Minibinder substitutions against an eL8/eL30/eS12/Gadd45 domain protein

A leucine projects from a helix at the centre of the target site, with a phenylalanine nearby and a run of basic residues at one edge. The target is a ribosomal protein eL8/eL30/eS12/Gadd45 domain-containing protein, and the starting design is an 80-residue minibinder that lays two helices across that leucine. All structures and binding outcomes here come from computation, and none has been measured.

Target sequence: MNSNQWMSLLGLANRARKIISGEELTVKEIRSGKAKLVILARDASANTKKKITDKCGSYHVPYKMVENRYLLGQAIGKEARVVAAILDEGFAKKLMTLLD

Starting design: HKTPKEERIEIADEIIEKFYRDAAKILFSVMDGLYSMLKKAGMDTPEGIKILSKIFDVLLRTIMKTLARIEAEIRNLANQ

In silico complex, binder last:
């Protein structure tokens, strides 16, 4: 009954203002070194997935996938989001343990 | 240049952000301590880890609910 722990933790991180979302802003924070973890929806376009994962690889930023944009958006109080970045190492580490 | 109301809203934002951040630090510290106690007792079995997961879920949901109420009160105070 509590399979959505990552969504709750992401919501906490968002309220602590440690989450940003959107493709361009995420790339910016990957390049700046502020992004500690990127979360990417599996239903993002092939182009978006390639761009984000290539940038994560280049800048050594880990990423994790979640089922769809609606779950990711819901977790951060938005309608739908295909990508988000966590800007805090503590939250990032815990989220990585909760995501496969 | 900031008005007095704009200054109160900025302070409220800082207080709320600190509350969420500090609550997360406490949660992580408590969970790390509980895991350490289980491990020392040889109870870090699949069953023990499942119990820790249940505790984490309860604590996290409680924190989110409580802090959302406090956030609303602080924002209301700042907007008076």
């Amino acid at each position: 009954m509590n399979s959505n722990q990552w969504m709750s933790l992401l919501g906490l991180a968002n309220r602590a203002r440690k989450i940003i979302s959107g493709e361009e802003l995420t790339v910016k924070e990957i390049r700046s070194g502020k992004a500690k973890l990127v979360i990417l929806a599996r239903d993002a376009s092939a182009n978006t997935k390639k761009k984000i994962t290539d940038k994560c690889g280049s800048y050594h930023v880990p990423y994790k996938m979640v089922e769809n944009r609606y779950l990711l958006g819901q977790a951060i109080g938005k309608e739908a989001r295909v990508v988000a970045a966590i800007l805090d190492e503590g939250f990032a580490k815990k989220l990585m343990t909760l995501l496969d | 240049h900031k008005t007095p109301k704009e200054e109160r809203i900025e302070i409220a934002d800082e207080i709320i952000e600190k509350f969420y951040r500090d609550a997360a630090k406490i949660l992580f510290s408590v969970m790390d301590g509980l895991y350490s106690m289980l491990k020392k007792a040889g109870m870090d079995t699949p069953e023990g880890i499942k119990i820790l997961s249940k505790i984490f879920d309860v604590l996290l949901r409680t924190i989110m609910k409580t802090l959302a109420r406090i956030e609303a009160e602080i924002r209301n105070l700042a907007n008076q």

The central leucine is target Leu12. Binder Tyr20 and Ala24 meet it from helix 1, and binder Leu60 and Met64 from helix 2. Each candidate carries one or more substitutions in the incumbent, the best design so far, and these are carried forward only if the candidate ranks higher. Residues belong to the binder unless marked as the target's.

Candidate 1. With serine in place of Leu60 and glutamine in place of Arg61, the predicted interaction with the target suffers. In the incumbent, Leu60 lies against target Ser8, Leu9 and Leu12, while Arg61 only grazes target Asn2. The candidate cannot be placed reliably on the target. Lost hydrophobic packing at position 60 is a plausible cause, although the two substitutions are not separated.

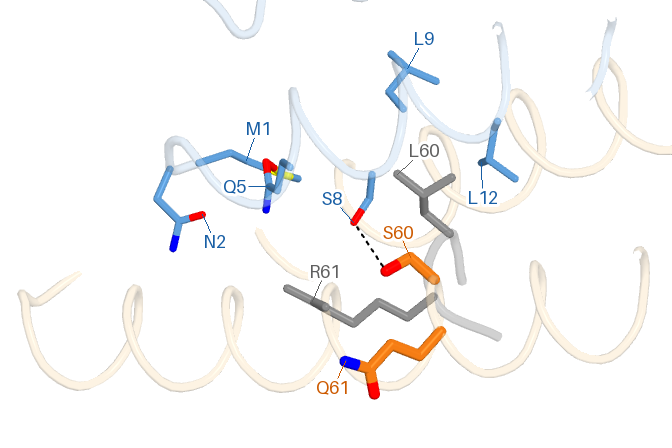
Serine in place of Leu60 and glutamine in place of Arg61, with old side chains gray, new ones orange, and target residues including Asn2, Ser8, Leu9 and Leu12 blue. Here and below, any dashes link polar atoms that lie close in one sampled model; the text follows the consensus of the predictions, so the two can differ.

Candidate 2. Flagging glutamine in place of Phe56 and tryptophan in place of Ala68: predicted to be looser than the incumbent. Both helix 2 residues start with marginal contacts, Phe56 to target Gln5 and Leu98, and Ala68 to target Arg15. No dependable binding arrangement emerges, so it is unclear whether the lost ring or the added bulk matters more.

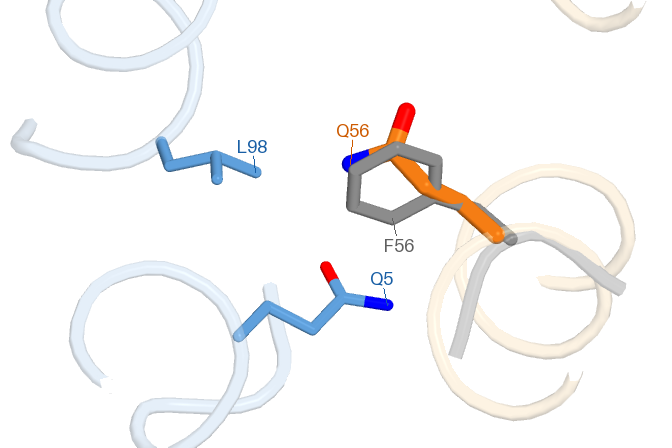
Glutamine in place of Phe56, with target Gln5 and Leu98.

Candidate 3. If tyrosine goes in place of Phe28 and tryptophan in place of Ala68, the incumbent is expected to remain the better binder. Phe28, on helix 1, sits among target Leu9, Gly90, Phe91 and Lys94, a largely nonpolar patch that may not suit a hydroxyl. However, the candidate's placement is uncertain, and the tryptophan it shares with candidate 2 could also be responsible.

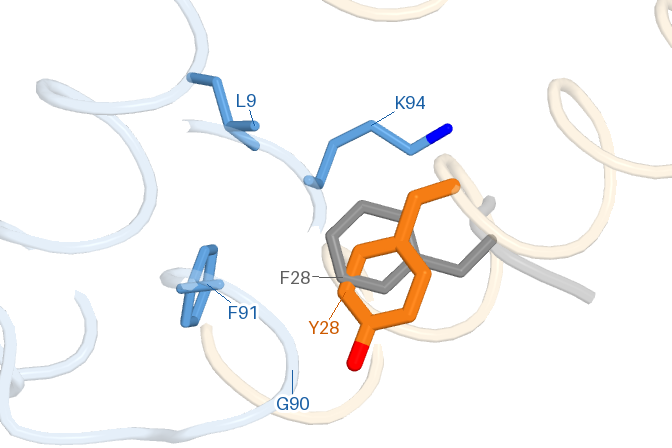
Tyrosine in place of Phe28, with target Leu9, Gly90, Phe91 and Lys94.

Candidate 4. Isoleucine in place of Phe28 weakens predicted binding to the target. This substitution alone leaves the binder without a well-defined position. Isoleucine is also hydrophobic, so the inference is that the patch around target Gly90 and Phe91 needs the reach and flat face of the phenyl ring.

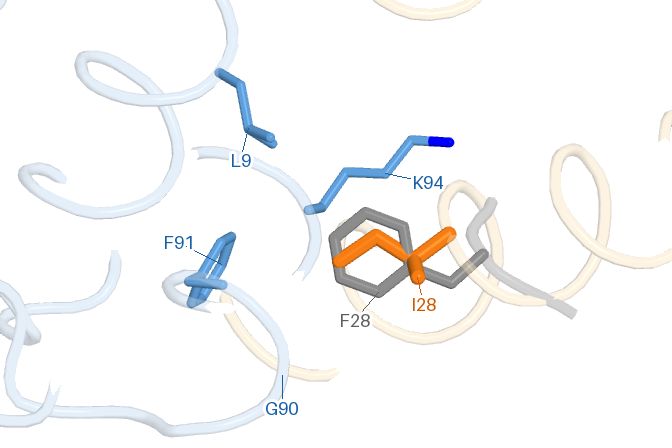
Isoleucine in place of Phe28, with target Leu9, Gly90, Phe91 and Lys94.

Candidate 5. The substitutions here are methionine in place of Phe19 and histidine in place of Tyr35: predicted binding improves greatly. Neither helix 1 position keeps a consistent contact with the target, before or after, so the contacts do not explain the gain. An effect on the binder's own fold is possible, and neither substitution can be credited alone. This candidate becomes the incumbent.

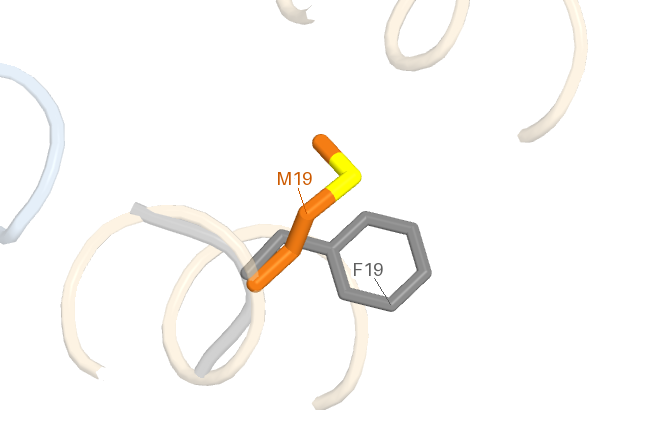
Methionine in place of Phe19, with no target residue near enough to be drawn.

Candidate 6. With tyrosine in place of Ile63, the modelled interaction suffers. The isoleucine, on helix 2, just brushes target Leu12, and the tyrosine finds no lasting contact with the target. So small a change at the interface explains little; the larger ring may fit poorly within the binder itself.

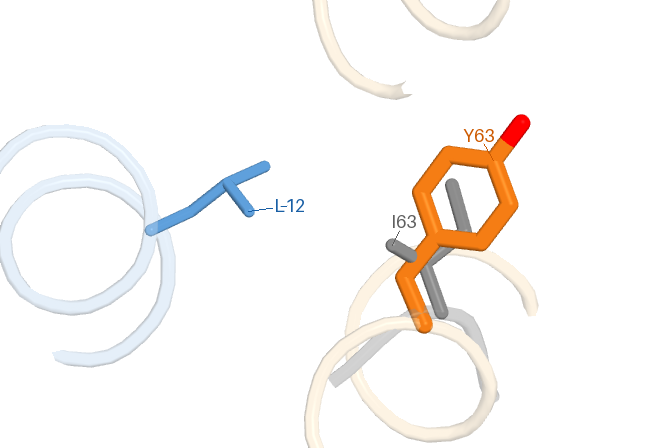
Tyrosine in place of Ile63, with target Leu12.

Candidate 7. Flagging valine in place of Tyr20 and tryptophan in place of Phe28: predicted to be far looser than the incumbent. Tyr20 covers target Leu12, Arg15 and Ala16 and hydrogen bonds to that arginine, while Phe28 occupies the patch beside target Phe91. The candidate yields no trustworthy complex. Shrinking one aromatic side chain while enlarging the other probably spoils the fit of helix 1.

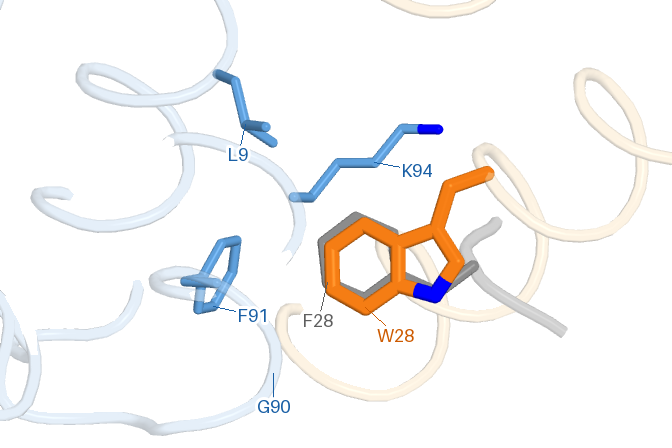
Tryptophan in place of Phe28, with target Leu9, Gly90, Phe91 and Lys94.

Candidate 8. If phenylalanine goes in place of Ala24, the incumbent is expected to be much the better binder. The alanine methyl tucks against target Leu12 and Phe91, and the ring additionally reaches target Leu9, Gly90 and Lys94. Binder Glu17 gains contact with target Ala16 and a salt bridge to target Lys18. But Phe28 loses target Phe91, and Leu60 loses target Leu12, suggesting that the ring wedges its neighbours away from the hydrophobic centre.

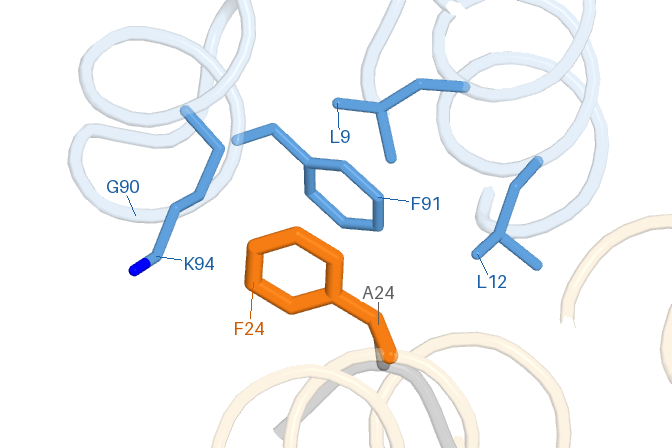
Phenylalanine in place of Ala24, with target Leu9, Leu12, Gly90, Phe91 and Lys94.

Candidate 9. Lysine in place of Ala24, together with tyrosine in place of Met31, weakens computed binding. The lysine forms a salt bridge with target Asp88 and keeps target Phe91, but gives up target Leu12. The tyrosine hydrogen bonds to target Lys94, which the methionine hardly reaches, and binder Arg21 stops resting on target Lys18. The new polar links apparently do not repay the cost of putting a long, charged side chain in a snug nonpolar spot.

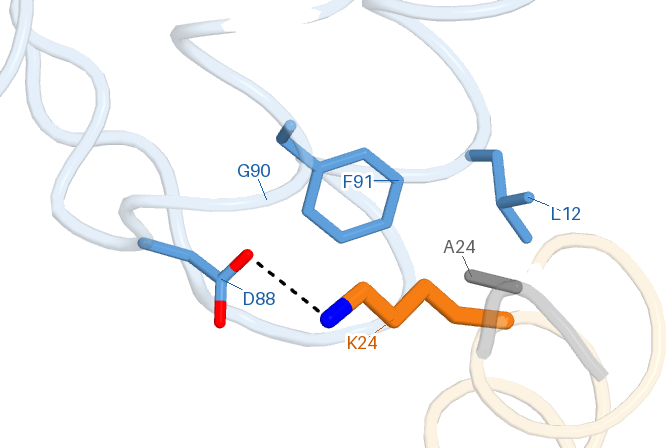
Lysine in place of Ala24, with target Leu12, Asp88, Gly90 and Phe91.

Candidate 10. The substitution here is leucine in place of Met64: predicted binding improves. Methionine lies along target Gly11, Leu12 and Arg15, whereas leucine settles on target Ser8 and Leu12. Further along helix 2, Phe56 gains packing against target Leu9. The shorter, branched side chain may let this helix sit more closely on the target's leucines. This candidate becomes the incumbent.

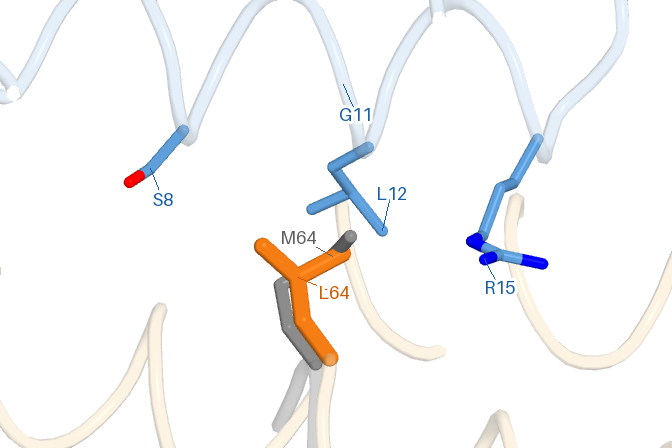
Leucine in place of Met64, with target Ser8, Gly11, Leu12 and Arg15.

Candidate 11. With histidine in place of Asp57 and valine in place of Leu60, the predicted interaction suffers badly. Histidine keeps the aspartate's contact with target Gln5 and adds target Asn4. Valine retains target Ser8 but falls short of target Leu9 and Leu12. On helix 1, Ala24 loses target Leu12, and Arg21 loses its packing and hydrogen bond to target Ala16. The shorter side chain at position 60 is the likelier cause, though it is not isolated.

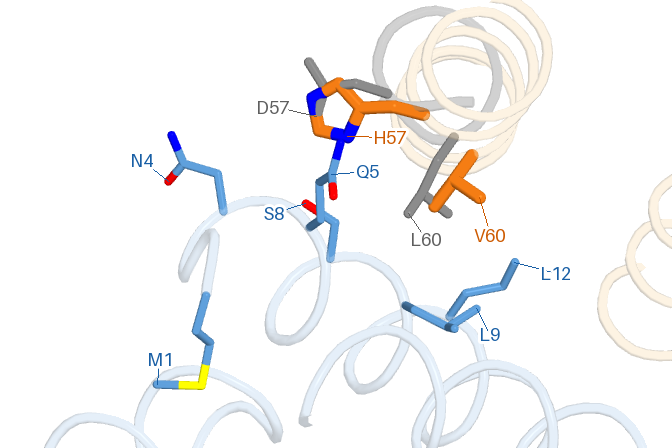
Valine in place of Leu60 and histidine in place of Asp57, with target Asn4, Gln5, Ser8, Leu9 and Leu12.

Candidate 12. Flagging glutamate in place of Arg21 and isoleucine in place of Phe56: expected to be far looser than the incumbent. Arg21 hydrogen bonds to the backbone of target Ala16 but lies near the like charge of target Lys18. Glutamate trades that bond for a salbridge-forming position beside the lysine, and in turn approaches the like charge of target Asp88. Phe56 by now contacts target Gln5, Leu9 and Lys94, of which isoleucine keeps only the glutamine. Either the new repulsion or the lost packing could contribute.

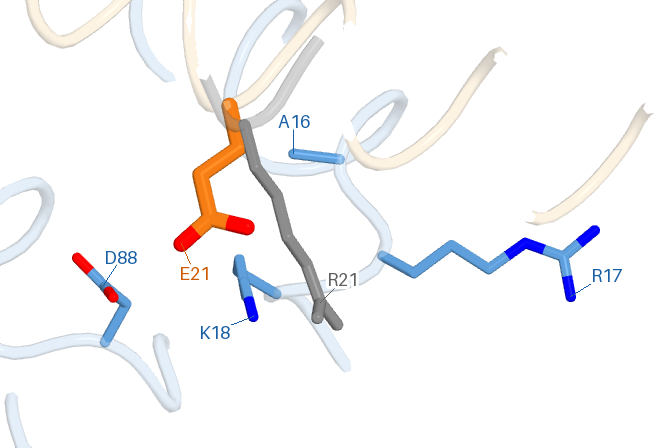
Glutamate in place of Arg21, with target Ala16, Arg17, Lys18 and Asp88.

Candidate 13. If tyrosine goes in place of Leu64, the incumbent is predicted to stay the better binder by a wide margin. Tyrosine leaves target Ser8 and lies on target Gly11, Leu12 and Arg15, as methionine does in the starting design. Binder Asp13 gains target Arg17, while Arg21 comes away from target Ala16 and Lys18. These changes on the other helix suggest that the bulky ring shifts the whole binder.

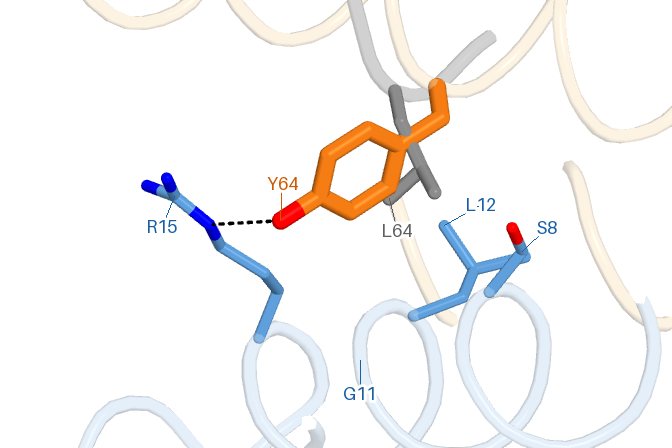
Tyrosine in place of Leu64, with target Ser8, Gly11, Leu12 and Arg15.

Candidate 14. Valine in place of Tyr20, now on its own, greatly weakens modelled binding. Valine still touches target Leu12, Arg15 and Ala16, but Arg21 loses its packing on target Ala16, and Ala24 parts from target Leu12. A small side chain can keep the same partners while covering much less of them, and the ring probably also supports the neighbouring contacts.

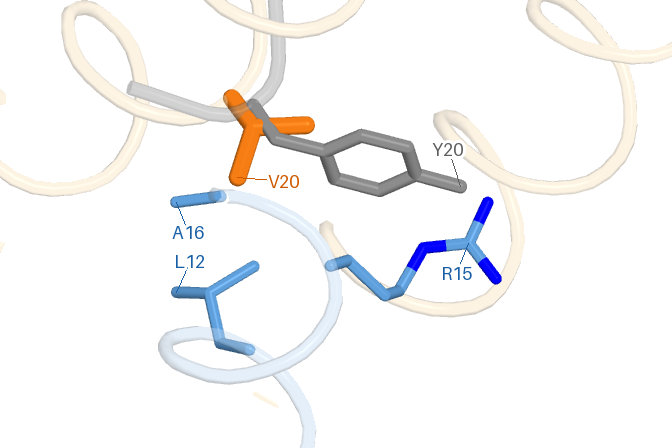
Valine in place of Tyr20, with target Leu12, Arg15 and Ala16.

Candidate 15. The substitutions here are lysine in place of Ala24 and tyrosine in place of Leu60: predicted binding worsens sharply. Both original residues press on target Leu12, one from each helix. No reliable bound arrangement is found, so the new contacts are unknown. Larger, more polar side chains plausibly crowd the centre of the site.

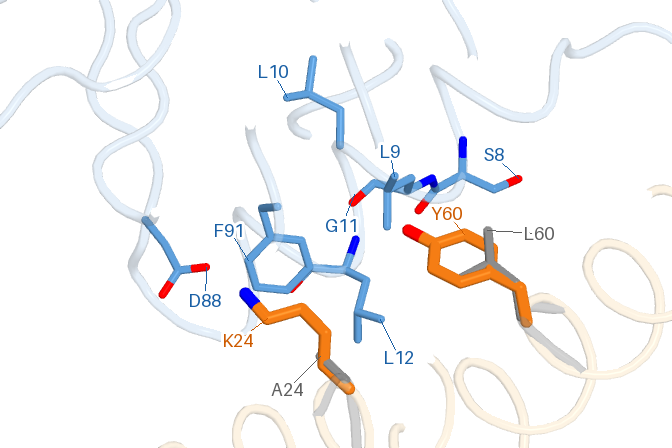
Tyrosine in place of Leu60 and lysine in place of Ala24, laid onto the incumbent's pose, with target Ser8, Leu9, Leu12, Asp88 and Phe91.

Candidate 16. With isoleucine in place of Asp57 and valine in place of Glu71, the computed interaction suffers. Isoleucine rests on target Gln5 as the aspartate does, but binder Ser53 loses its hydrogen bonds to that glutamine. Valine gives up the salt bridge between Glu71 and target Arg15 and makes no consistent contact. These polar losses along helix 2 seem to outweigh any relief from binder Arg75 no longer lying near target Arg17.

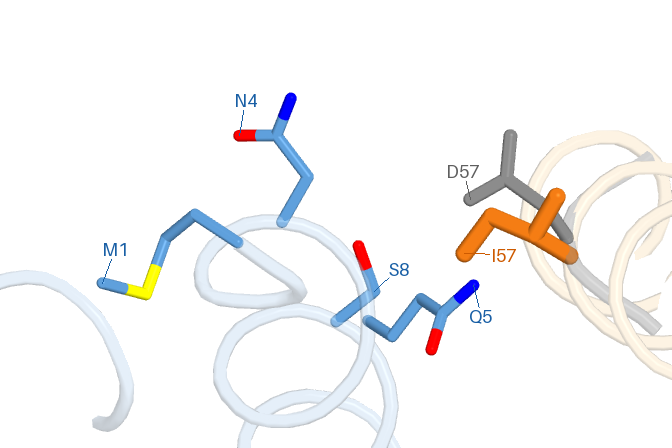
Isoleucine in place of Asp57, with target Met1, Asn4, Gln5 and Ser8.

Candidate 17. Flagging alanine in place of Glu17 and serine in place of Arg21: predicted to be tighter than the incumbent. Alanine keeps the glutamate's contact with target Arg17 and adds target Ala16. Serine only skims target Ala16 and Lys18, giving up the arginine's hydrogen bond but removing a positive charge from beside the lysine. Reduced repulsion, closer packing or both may account for the gain. This candidate becomes the incumbent.

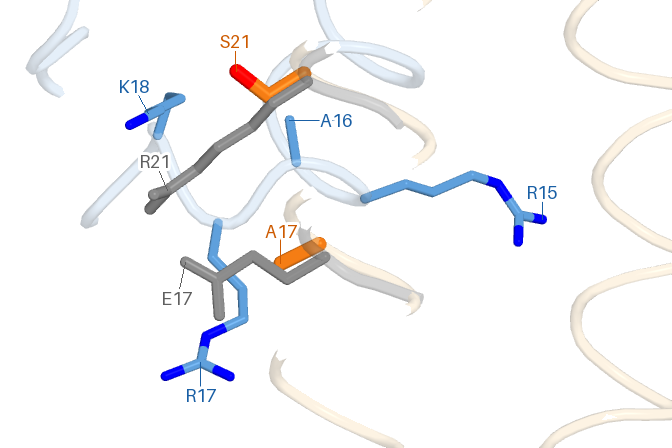
Serine in place of Arg21 and alanine in place of Glu17, with target Arg15, Ala16, Arg17 and Lys18.

Candidate 18. If glutamine goes in place of Leu60, the incumbent is expected to bind far better. Glutamine stays against target Ser8 and Leu9 and hydrogen bonds to the latter's backbone, but loses target Leu12. This lone substitution suggests that a hydrogen bond is poor compensation for nonpolar cover on the central leucine, in keeping with the other candidates at position 60.

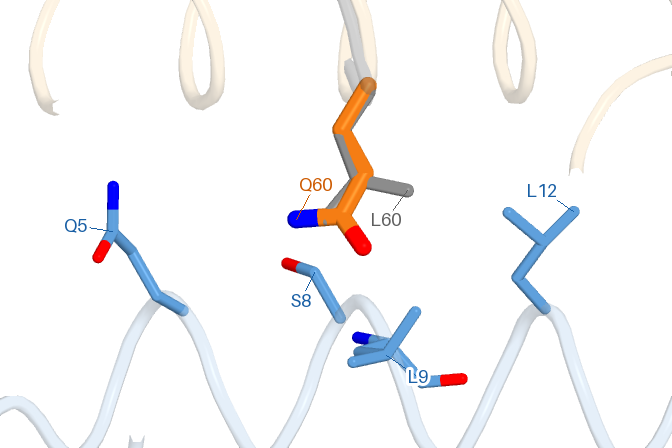
Glutamine in place of Leu60, with target Gln5, Ser8, Leu9 and Leu12.

Candidate 19. Phenylalanine in place of Ala24, together with aspartate in place of Ser53, greatly weakens predicted binding. The ring spreads over target Leu9, Leu12, Gly90 and Phe91, while Phe28 loses target Gly90 and Phe91, and binder Phe56 loses target Leu9. Aspartate touches target Met1 and keeps the backbone hydrogen bond with target Gln5, but not the serine's other bond to it. The displaced packing resembles candidate 8, so crowding at position 24 probably contributes.

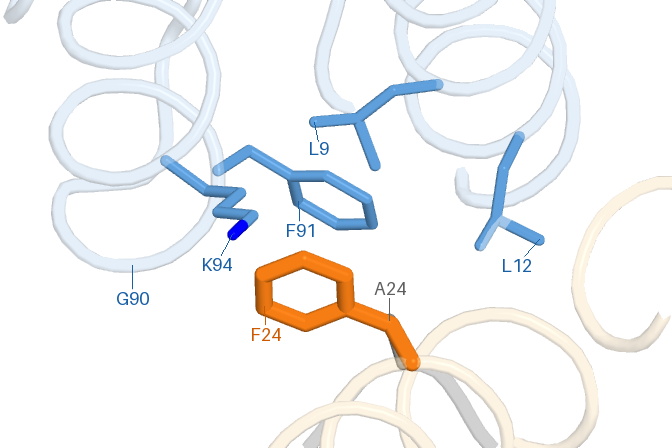
Phenylalanine in place of Ala24, with target Leu9, Leu12, Gly90, Phe91 and Lys94.

The best design overall is candidate 17, which is predicted to bind far better than the start and has a confidently modelled interface. It carries alanine in place of Glu17, methionine in place of Phe19, serine in place of Arg21, histidine in place of Tyr35 and leucine in place of Met64.

Final design: HKTPKEERIEIADEIIAKMYSDAAKILFSVMDGLHSMLKKAGMDTPEGIKILSKIFDVLLRTILKTLARIEAEIRNLANQ

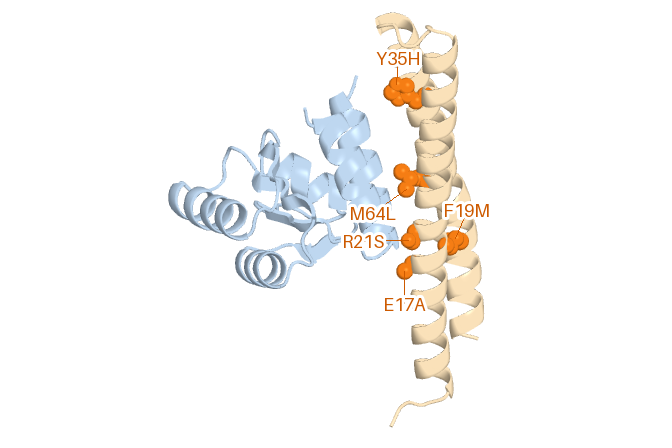
The whole final complex, with the target pale blue, the binder pale orange and the side chains that differ from the start as orange spheres.

For this target, the predictions favor closely fitted nonpolar cover over its Leu9, Leu12 and Phe91. On binder helix 1, that means tyrosine at position 20, a small alanine at 24 and phenylalanine at 28. On helix 2, it means leucines at 60 and 64, probably supported by phenylalanine at 56. Met19 and His35 are favored as a pair, for reasons the contacts do not reveal.

Around the rim, the predictions favor keeping Ser53 hydrogen bonded to target Gln5 and binder Glu71 paired with target Arg15, with small neutral residues at 17 and 21 facing the target's basic edge; all of this rests on paired substitutions. They disfavor bulk at positions 24 and 64, short branched replacements for the rings at 20 and 28, and polar or shorter side chains at 60. Added salt bridges and hydrogen bonds are best avoided when they come at the cost of packing on the target's central leucines.